# Side-chain changes in a minibinder against a bacterial CGGC domain-containing protein

The target was a CGGC domain-containing protein from Bacteria.

Target sequence: MSGSGNTKAGDGKKETRLIGIVQCDIAKERCSGFACINSFDKRIDAFEGYGVGIMAVPFNCGGGAGRRVGRSAAHLARVAARKTDIKKEEIVIHLSSCIVTDNGHYPPCPHLDNILEILRRQGFRVRKGSYKSKTASKRREEGRYEDFDWNGEEF

Starting minibinder: GHMTFEEFYNKLYEIVDKYDDDDDDELFDKMFDFFERLYEIEMENPNLSELEAIKLALAYFKEKNKNFSDKKFLEEFYKVVEEYIKDLAAQ

Co-folded model of the target and the binder:
Amino acid sequence: MSGSGNTKAGDGKKETRLIGIVQCDIAKERCSGFACINSFDKRIDAFEGYGVGIMAVPFNCGGGAGRRVGRSAAHLARVAARKTDIKKEEIVIHLSSCIVTDNGHYPPCPHLDNILEILRRQGFRVRKGSYKSKTASKRREEGRYEDFDWNGEEF
Amino acid sequence: GHMTFEEFYNKLYEIVDKYDDDDDDELFDKMFDFFERLYEIEMENPNLSELEAIKLALAYFKEKNKNFSDKKFLEEFYKVVEEYIKDLAAQ
Repeated sequence: MSGSGNTKAGDGKKETRLIGIVQCDIAKERCSGFACINSFDKRIDAFEGYGVGIMAVPFNCGGGAGRRVGRSAAHLARVAARKTDIKKEEIVIHLSSCIVTDNGHYPPCPHLDNILEILRRQGFRVRKGSYKSKTASKRREEGRYEDFDWNGEEF
Repeated sequence: GHMTFEEFYNKLYEIVDKYDDDDDDELFDKMFDFFERLYEIEMENPNLSELEAIKLALAYFKEKNKNFSDKKFLEEFYKVVEEYIKDLAAQ
């Protein structure tokens, strides 16, 4: 039997050269987005397992029930392809915690399913989650918020 | 011919990439005028078929671009959209 048990393509994070981090437009009225970038920089929370040399680009959801996310993700892929040798398959779109989880200010984005569907139709790799809030995590432990799988599979 | 939406999307993207300048997003923006309108129609009309939604988005796009000077781009763009319309209608 082969001793190369690490050749399976089971961790899409290792096959990634660029991530887009979609941040909720409403949350950005109060939030600089620093925590999302800091979690990525430290490879913690939803970003556990990402290797070195990965570029991270945050952008707002832009409203429109996901229409702007589709445009912004496509533009990211376009500019990456024109300025670098990064291919669309090497890009993962992370939907930040402010979109996908209960948080201290708002429930999950009511348009989450539409955002996911638009990105799927455009052929993007998508993962849920970003920064893990201590306060929100405590509320999940107390059963006040829904559980969240920080290492869930790609869409 | 059984074209998926992703294949349709990729065909239009290839046309944009073919005709767009390296430093210009004009045709990319037009492509997304079409797709954002399509998504808007679908969200506002959840019972509308994909075929009907694409026809409406195409009509919008044609009117918006009736005076656009790059006729070769428009011709190729419309050809791909009409091919997808035919494919959907055959289902």

All structures and binding effects below were computed, and only experiments could confirm them.

## 1. Position 16

Changing V to W at position 16, in the binder's first helix, was predicted to be deleterious. V16 had grazed target R78, and the much larger W16 only grazed target R82, so the added bulk apparently found nothing to fill. Binder D20 gained a salt bridge to R82, but binder D25 lost its hydrogen bond to target H75. The starting design remained the current lead.

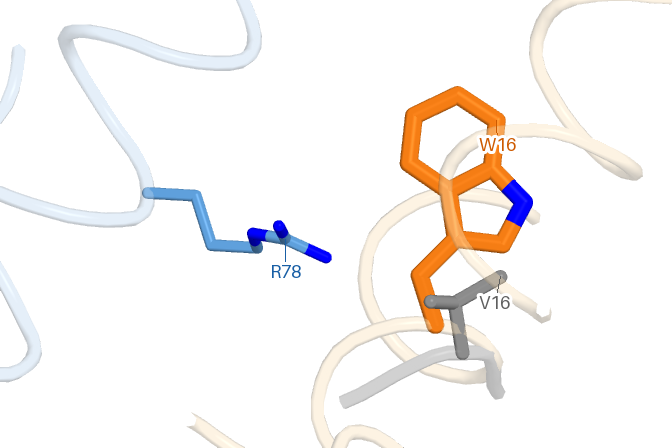
V to W at position 16 near target R78, with the old side chain gray, the new one orange and target residues blue. Dashes in these pictures mark polar contacts in a single prediction; a bond that most other predictions lack is treated as absent in the text.

## 2. Position 43

With M to Y at position 43, in the second helix, the modelled interaction got stronger. M43 had rested against target A65 and R67. Y43 kept the A65 contact, left R67 and hydrogen-bonded to target H111. Tyrosine combines a packing surface with a polar tip, which plausibly suited this spot. The mutant became the current lead.

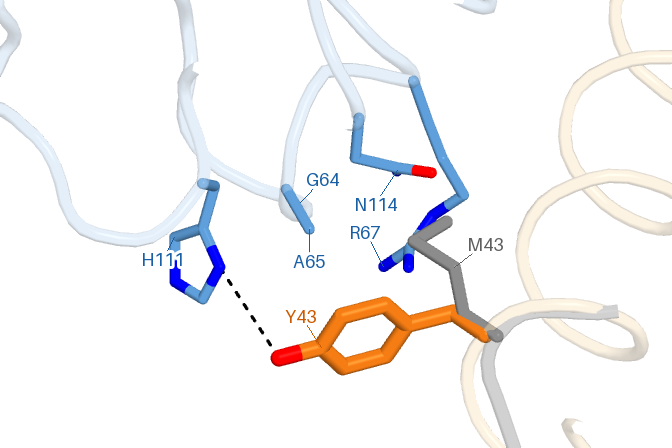
M to Y at position 43, with target A65, R67 and H111.

## 3. Positions 5, 6 and 13

This mutant combined F to Y at position 5, E to D at position 6 and Y to W at position 13, all in the first helix, and ranked lower. Y5 still lay against target R121, but the shorter D6 gave up target G123 and only brushed R121. W13 added target A74 to the existing R78 contact. Meanwhile, binder E36, Y39 and E40 all stopped packing against target R67, which may have outweighed the gains. The changes were dropped.

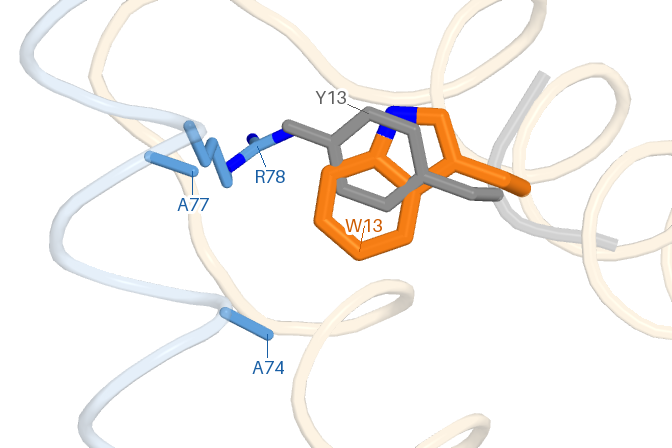
Y to W at position 13, with target A74, A77 and R78.

## 4. Positions 32 and 40

F to M at position 32 and E to Q at position 40 were together predicted to be neutral. In the second helix, F32 had covered target G70, R71, A74 and Q122, while the slimmer M32 kept only R71 and A74. Q40 leaned on target R67 as E40 had. Neither the ring nor the charge appeared essential, and the current lead stood.

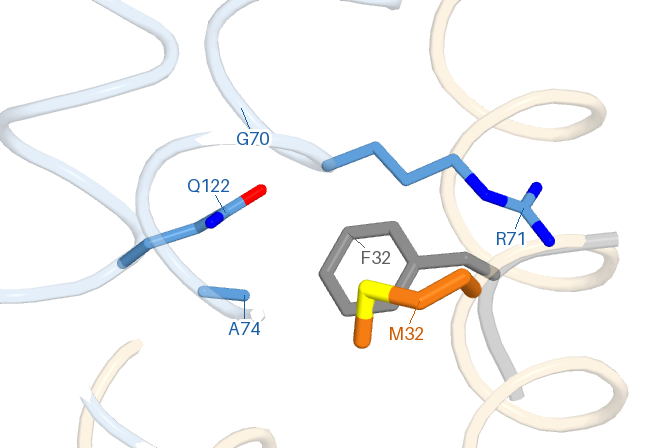
F to M at position 32, with target G70, R71, A74 and Q122.

## 5. Positions 9, 24 and 25

The ranking hardly moved with Y to F at position 9, D to S at position 24 and D to E at position 25. F9 met target Q122 without needing a hydroxyl. In the loop before the second helix, S24 lost the backbone hydrogen bond to target R78. The longer E25 preserved both the hydrogen bond to target H75 and the salt bridge to R78. None of the changes was kept.

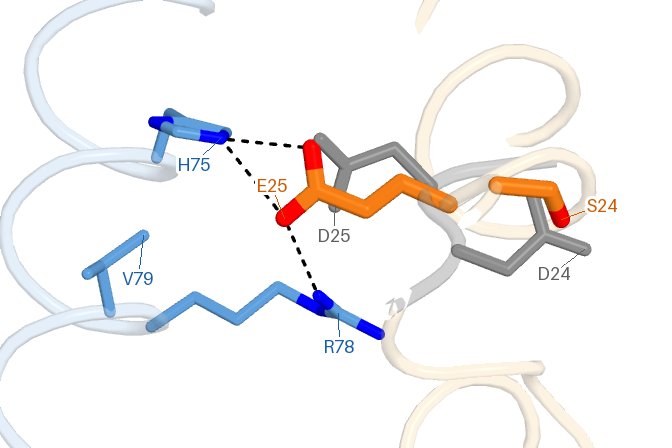
D to E at position 25 and D to S at position 24, with target H75, R78 and V79.

## 6. Position 24

On its own, D to S at position 24 was also predicted to be neutral. This time the binder's backbone kept its hydrogen bond to target R78, a bond that needs no side-chain charge. Nearby, binder D22 lost its salt bridge to target R82 at no evident cost. The current lead retained D24.

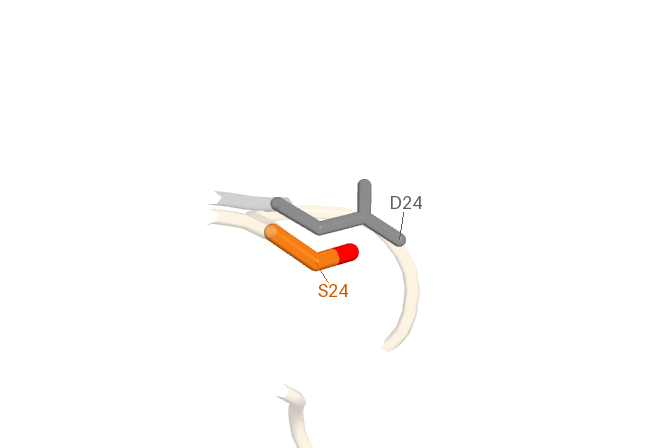
D to S at position 24, with no target residue close enough to be drawn.

## 7. Positions 9, 13 and 32

A mutant with Y to F at position 9, Y to M at position 13 and F to M at position 32 was superior by the score. F9 now reached target A74 as well as Q122, and M32 sat against target R71 and A74. M13 only skimmed A74 and target R78, where Y13 had packed on R78. Binder D17 gained a salt bridge to R78.

These nonpolar side chains may have fitted better together around the small A74. F9 and M32 had each appeared in a neutral mutant, but M13 was never tested alone, so the credit belonged to the combination. It became the current lead.

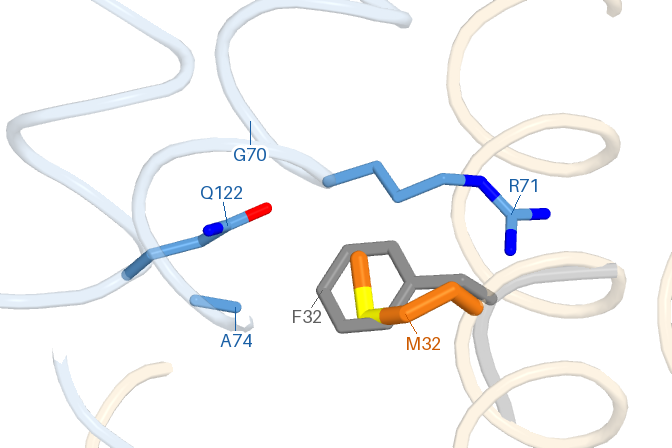
F to M at position 32, with target G70, R71, A74 and Q122.

## 8. Positions 6 and 16

E to T at position 6 together with V to T at position 16 was predicted to be beneficial. E6 had lain against target G123, whereas T6 hydrogen-bonded to the backbone of target R121. T16 turned a glancing contact with target R78 into a hydrogen bond. Threonine resembles valine in shape but carries a hydroxyl, which probably suited these polar partners.

Binder M13 also settled onto target A74, and the backbones of binder D17 and D20 bonded to target R82, although D17 lost its salt bridge to R78. Both changes entered the current lead.

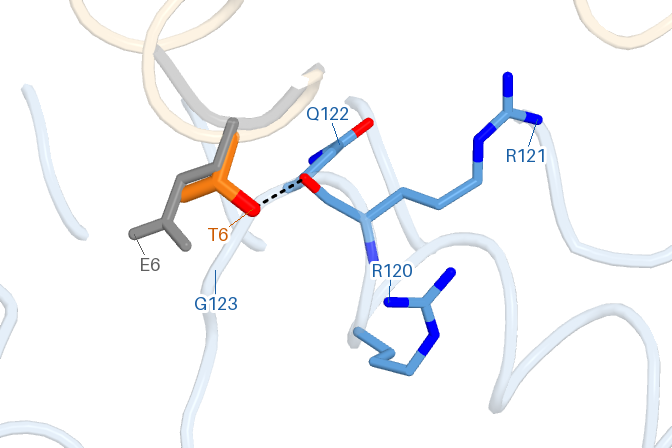
E to T at position 6, with target R120, R121, Q122 and G123.

## 9. Positions 13, 39 and 40

The modelled interaction got much weaker with M to Q at position 13, Y to W at position 39 and E to K at position 40. Polar Q13 no longer packed firmly on target A74. W39 kept target R67 and I118 and added G70, but lost the hydrogen bond to Q122. K40 still touched R67, placing like charges together. Binder N10 also lost a hydrogen bond to target K88. Any of these could have contributed, and the mutant was discarded.

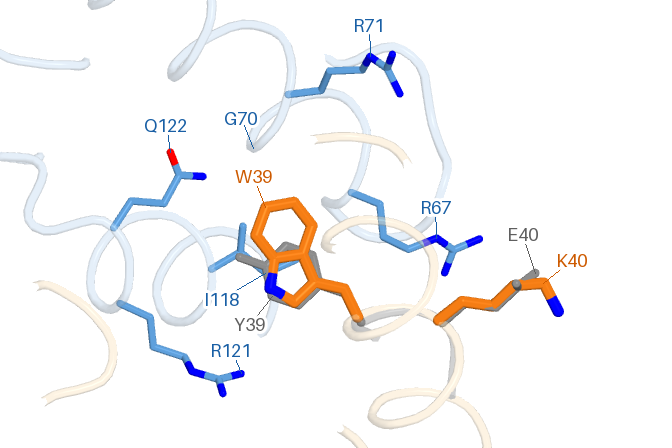
Y to W at position 39 and E to K at position 40, with target R67, G70, I118 and Q122.

## 10. Positions 33 and 50

D to S at position 33 with E to W at position 50 ranked far lower. D33, in the second helix, had formed a salt bridge with target R71, and S33 made no lasting contact. In the third helix, W50 replaced a salt bridge to target R121 with packing alone. Losing acidic partners for these arginines was a likely cause, though binder M13 and T16 also lost their holds on target A74 and R78. Neither change was kept.

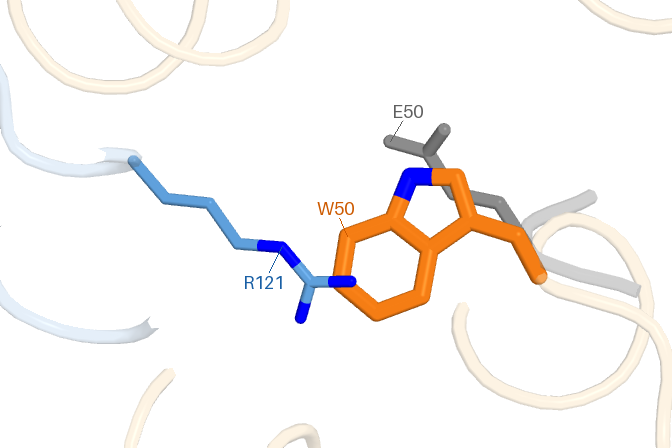
E to W at position 50, with target R121.

## 11. Positions 6 and 36

The mutant carrying T to N at position 6 and E to L at position 36 was inferior by the score. N6 lost the hydrogen bond to the backbone of target R121 and made only faint contacts. In the second helix, E36 had packed among target R67, R68 and R71, forming salt bridges with R68 and R71. Uncharged L36 could only pack against R67 and R71. Either loss could explain the result, and the current lead stayed.

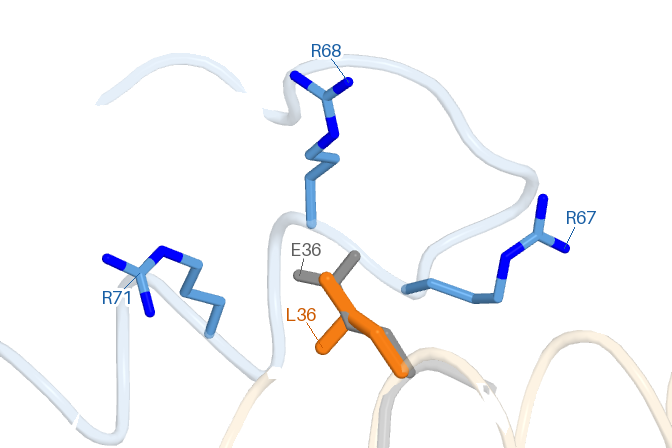
E to L at position 36, with target R67, R68 and R71.

## 12. Position 47

N to G at position 47 left the modelled interaction about the same. Neither residue held a steady target contact from this loop between the second and third helices. Binder D22 lost its backbone hydrogen bond to target R82, apparently with little consequence. N47 was retained.

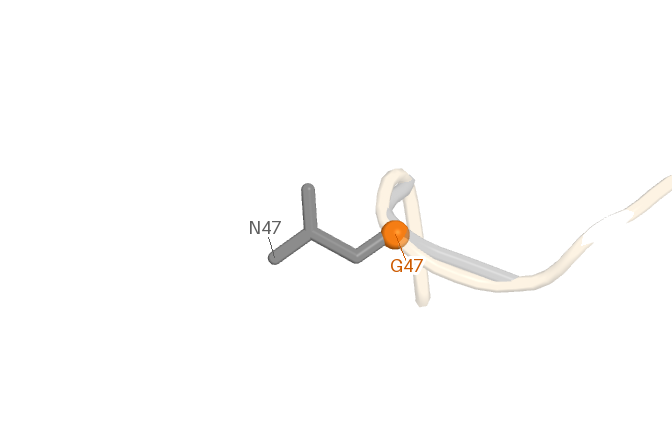
N to G at position 47, with no target residue near enough to be drawn.

## 13. Positions 5, 17 and 36

Combining F to L at position 5, D to P at position 17 and E to D at position 36 was predicted to be strongly deleterious. L5 still packed on target R121, although binder E50 lost its salt bridge there. P17 lost both the salt bridge and the backbone hydrogen bond to target R82, and proline may also have distorted the first helix. The shorter D36 kept only the salt bridge to target R71. The mutant was set aside with no single cause isolated.

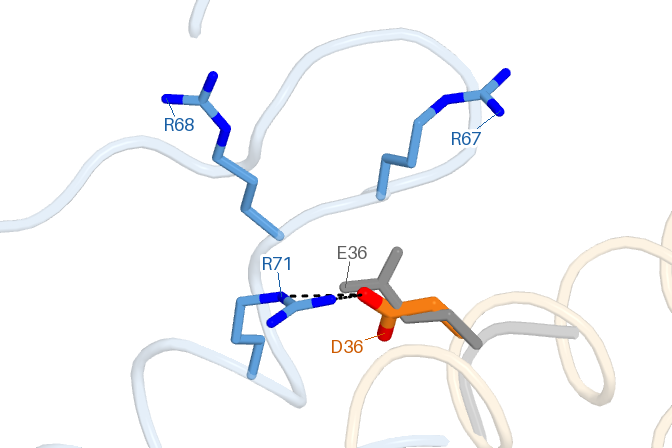
E to D at position 36, with target R67, R68 and R71.

## 14. Positions 17 and 24

D to L at position 17 plus D to S at position 24 ranked about level with the current lead. L17 traded polar bonds with target R82 for packing against R78 and R82, while the backbone of S24 bonded to both. Arginine has a nonpolar stem, so this packing may have offset the lost salt bridge. The changes were not adopted.

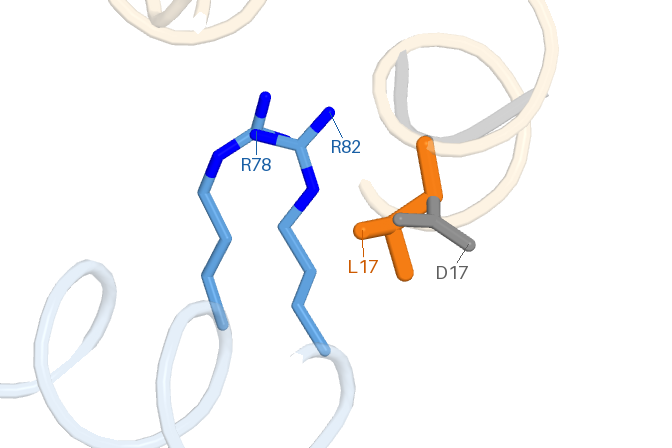
D to L at position 17, with target R78 and R82.

## 15. Position 36

With E to Q at position 36, the modelled interaction got weaker. Q36 packed on target R67 and hydrogen-bonded to R71, but the salt bridges to R68 and R71 were gone. Glutamine has nearly the shape of glutamate, so this single change pointed to the negative charge as important. That reading also fitted L36, while D36 hinted that reach mattered too. E36 stayed.

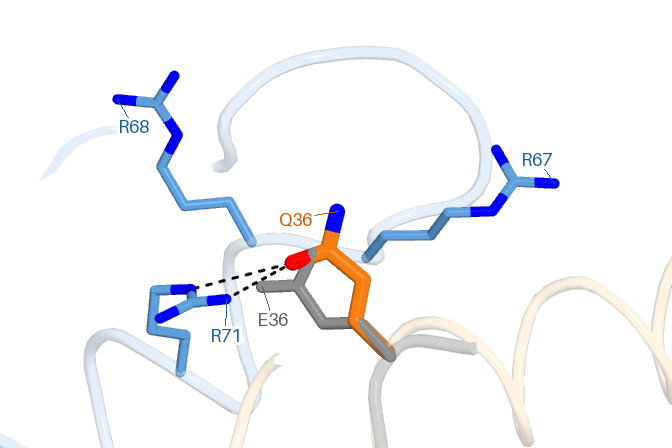
E to Q at position 36, with target R67, R68 and R71.

## 16. Positions 9 and 28

F to M at position 9 with F to W at position 28 was far inferior by the score. M9 kept target Q122 but lost A74. In the second helix, F28 had lain across target A74, H75 and R78, and the larger W28 lost H75. Binder N10, M13 and T16 also lost contacts, suggesting that the pair disturbed how the first helix sat on the target. Both changes were rejected.

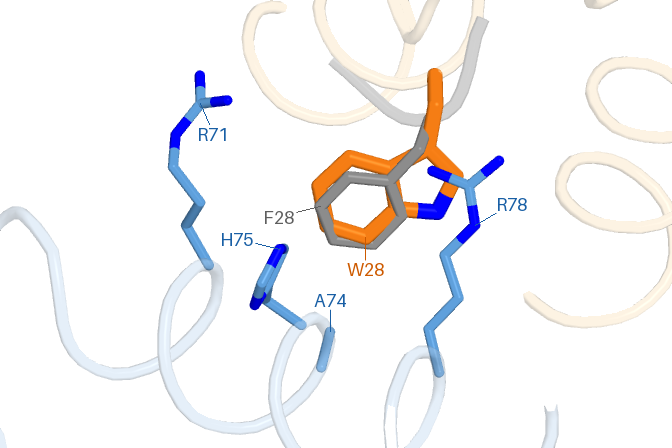
F to W at position 28, with target R71, A74, H75 and R78.

## 17. Positions 20 and 28

The mutant with D to G at position 20 and F to S at position 28 ranked much lower. Loop residue D20 had packed and formed a salt bridge with target R78, and its backbone had bonded to R82. G20 did none of this. Small S28 reached only R78, losing target A74 and H75. Binder M13, T16 and D17 lost contacts too, so the surrounding patch probably loosened. The current lead was unchanged.

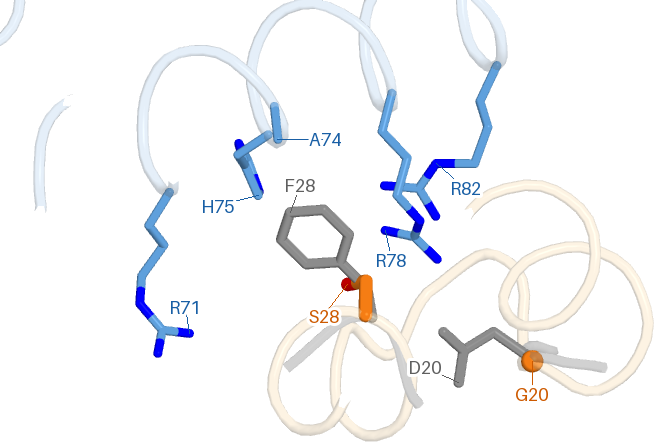
F to S at position 28 and D to G at position 20, with target A74, H75, R78 and R82.

## 18. Position 24

D to Q at position 24 was predicted to be deleterious. Q24 lost the backbone hydrogen bond to target R78 and only brushed R78 and R82, while binder F9 and M13 came away from target A74. Because serine had been tolerated here, lost charge was an unlikely explanation. The longer side chain may instead have shifted the loop and the binder's pose. D24 was kept.

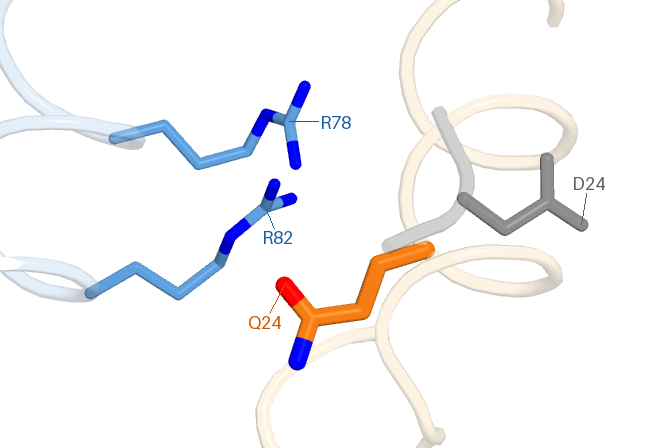
D to Q at position 24, with target R78 and R82 and the old binder superimposed on the new pose.

## The best design and what the predictions favored

Mutant 8 was the best design overall. It ranked far higher than the start and had a confidently predicted interface. It carried E to T at position 6, Y to F at position 9, Y to M at position 13, V to T at position 16, F to M at position 32 and M to Y at position 43.

Final sequence: GHMTFTEFFNKLMEITDKYDDDDDDELFDKMMDFFERLYEIEYENPNLSELEAIKLALAYFKEKNKNFSDKKFLEEFYKVVEEYIKDLAAQ

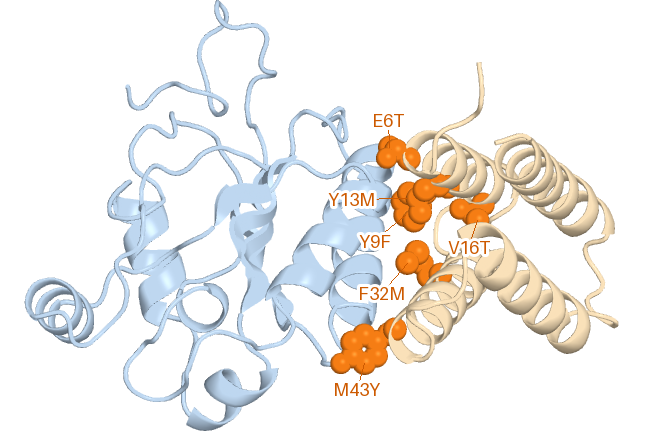
The final complex, with the target pale blue, the binder pale orange and side chains that differ from the start as orange spheres.

The predictions favored acidic partners for the target's arginine-rich face. The clearest case was binder E36, which bridged target R68 and R71. Binder D29 and D33 also paired with R71, D20 and D25 with R78, and E42 and E50 with R121. Not every acid was needed, since L17, S24 and Q40 appeared in neutral mutants.

Around target A74, the predictions favored nonpolar side chains of suitable size: binder F9, M13 and F28, with M32 alongside on target R71. Hydroxyl-bearing residues suited the polar sites, with binder T6 bonding to the R121 backbone, T16 to R78 and Y39 to Q122. Binder Y43 was beneficial on its own and packed on target A65, although its H111 bond did not persist in the final model.

The predictions argued against removing the charge at binder position 36, tryptophan at 16 and glutamine at 24. Evidence from combined changes also cautioned against resizing F28, shortening E36, stripping the acids from positions 20, 33 and 50, proline at 17 and a positive charge beside target R67.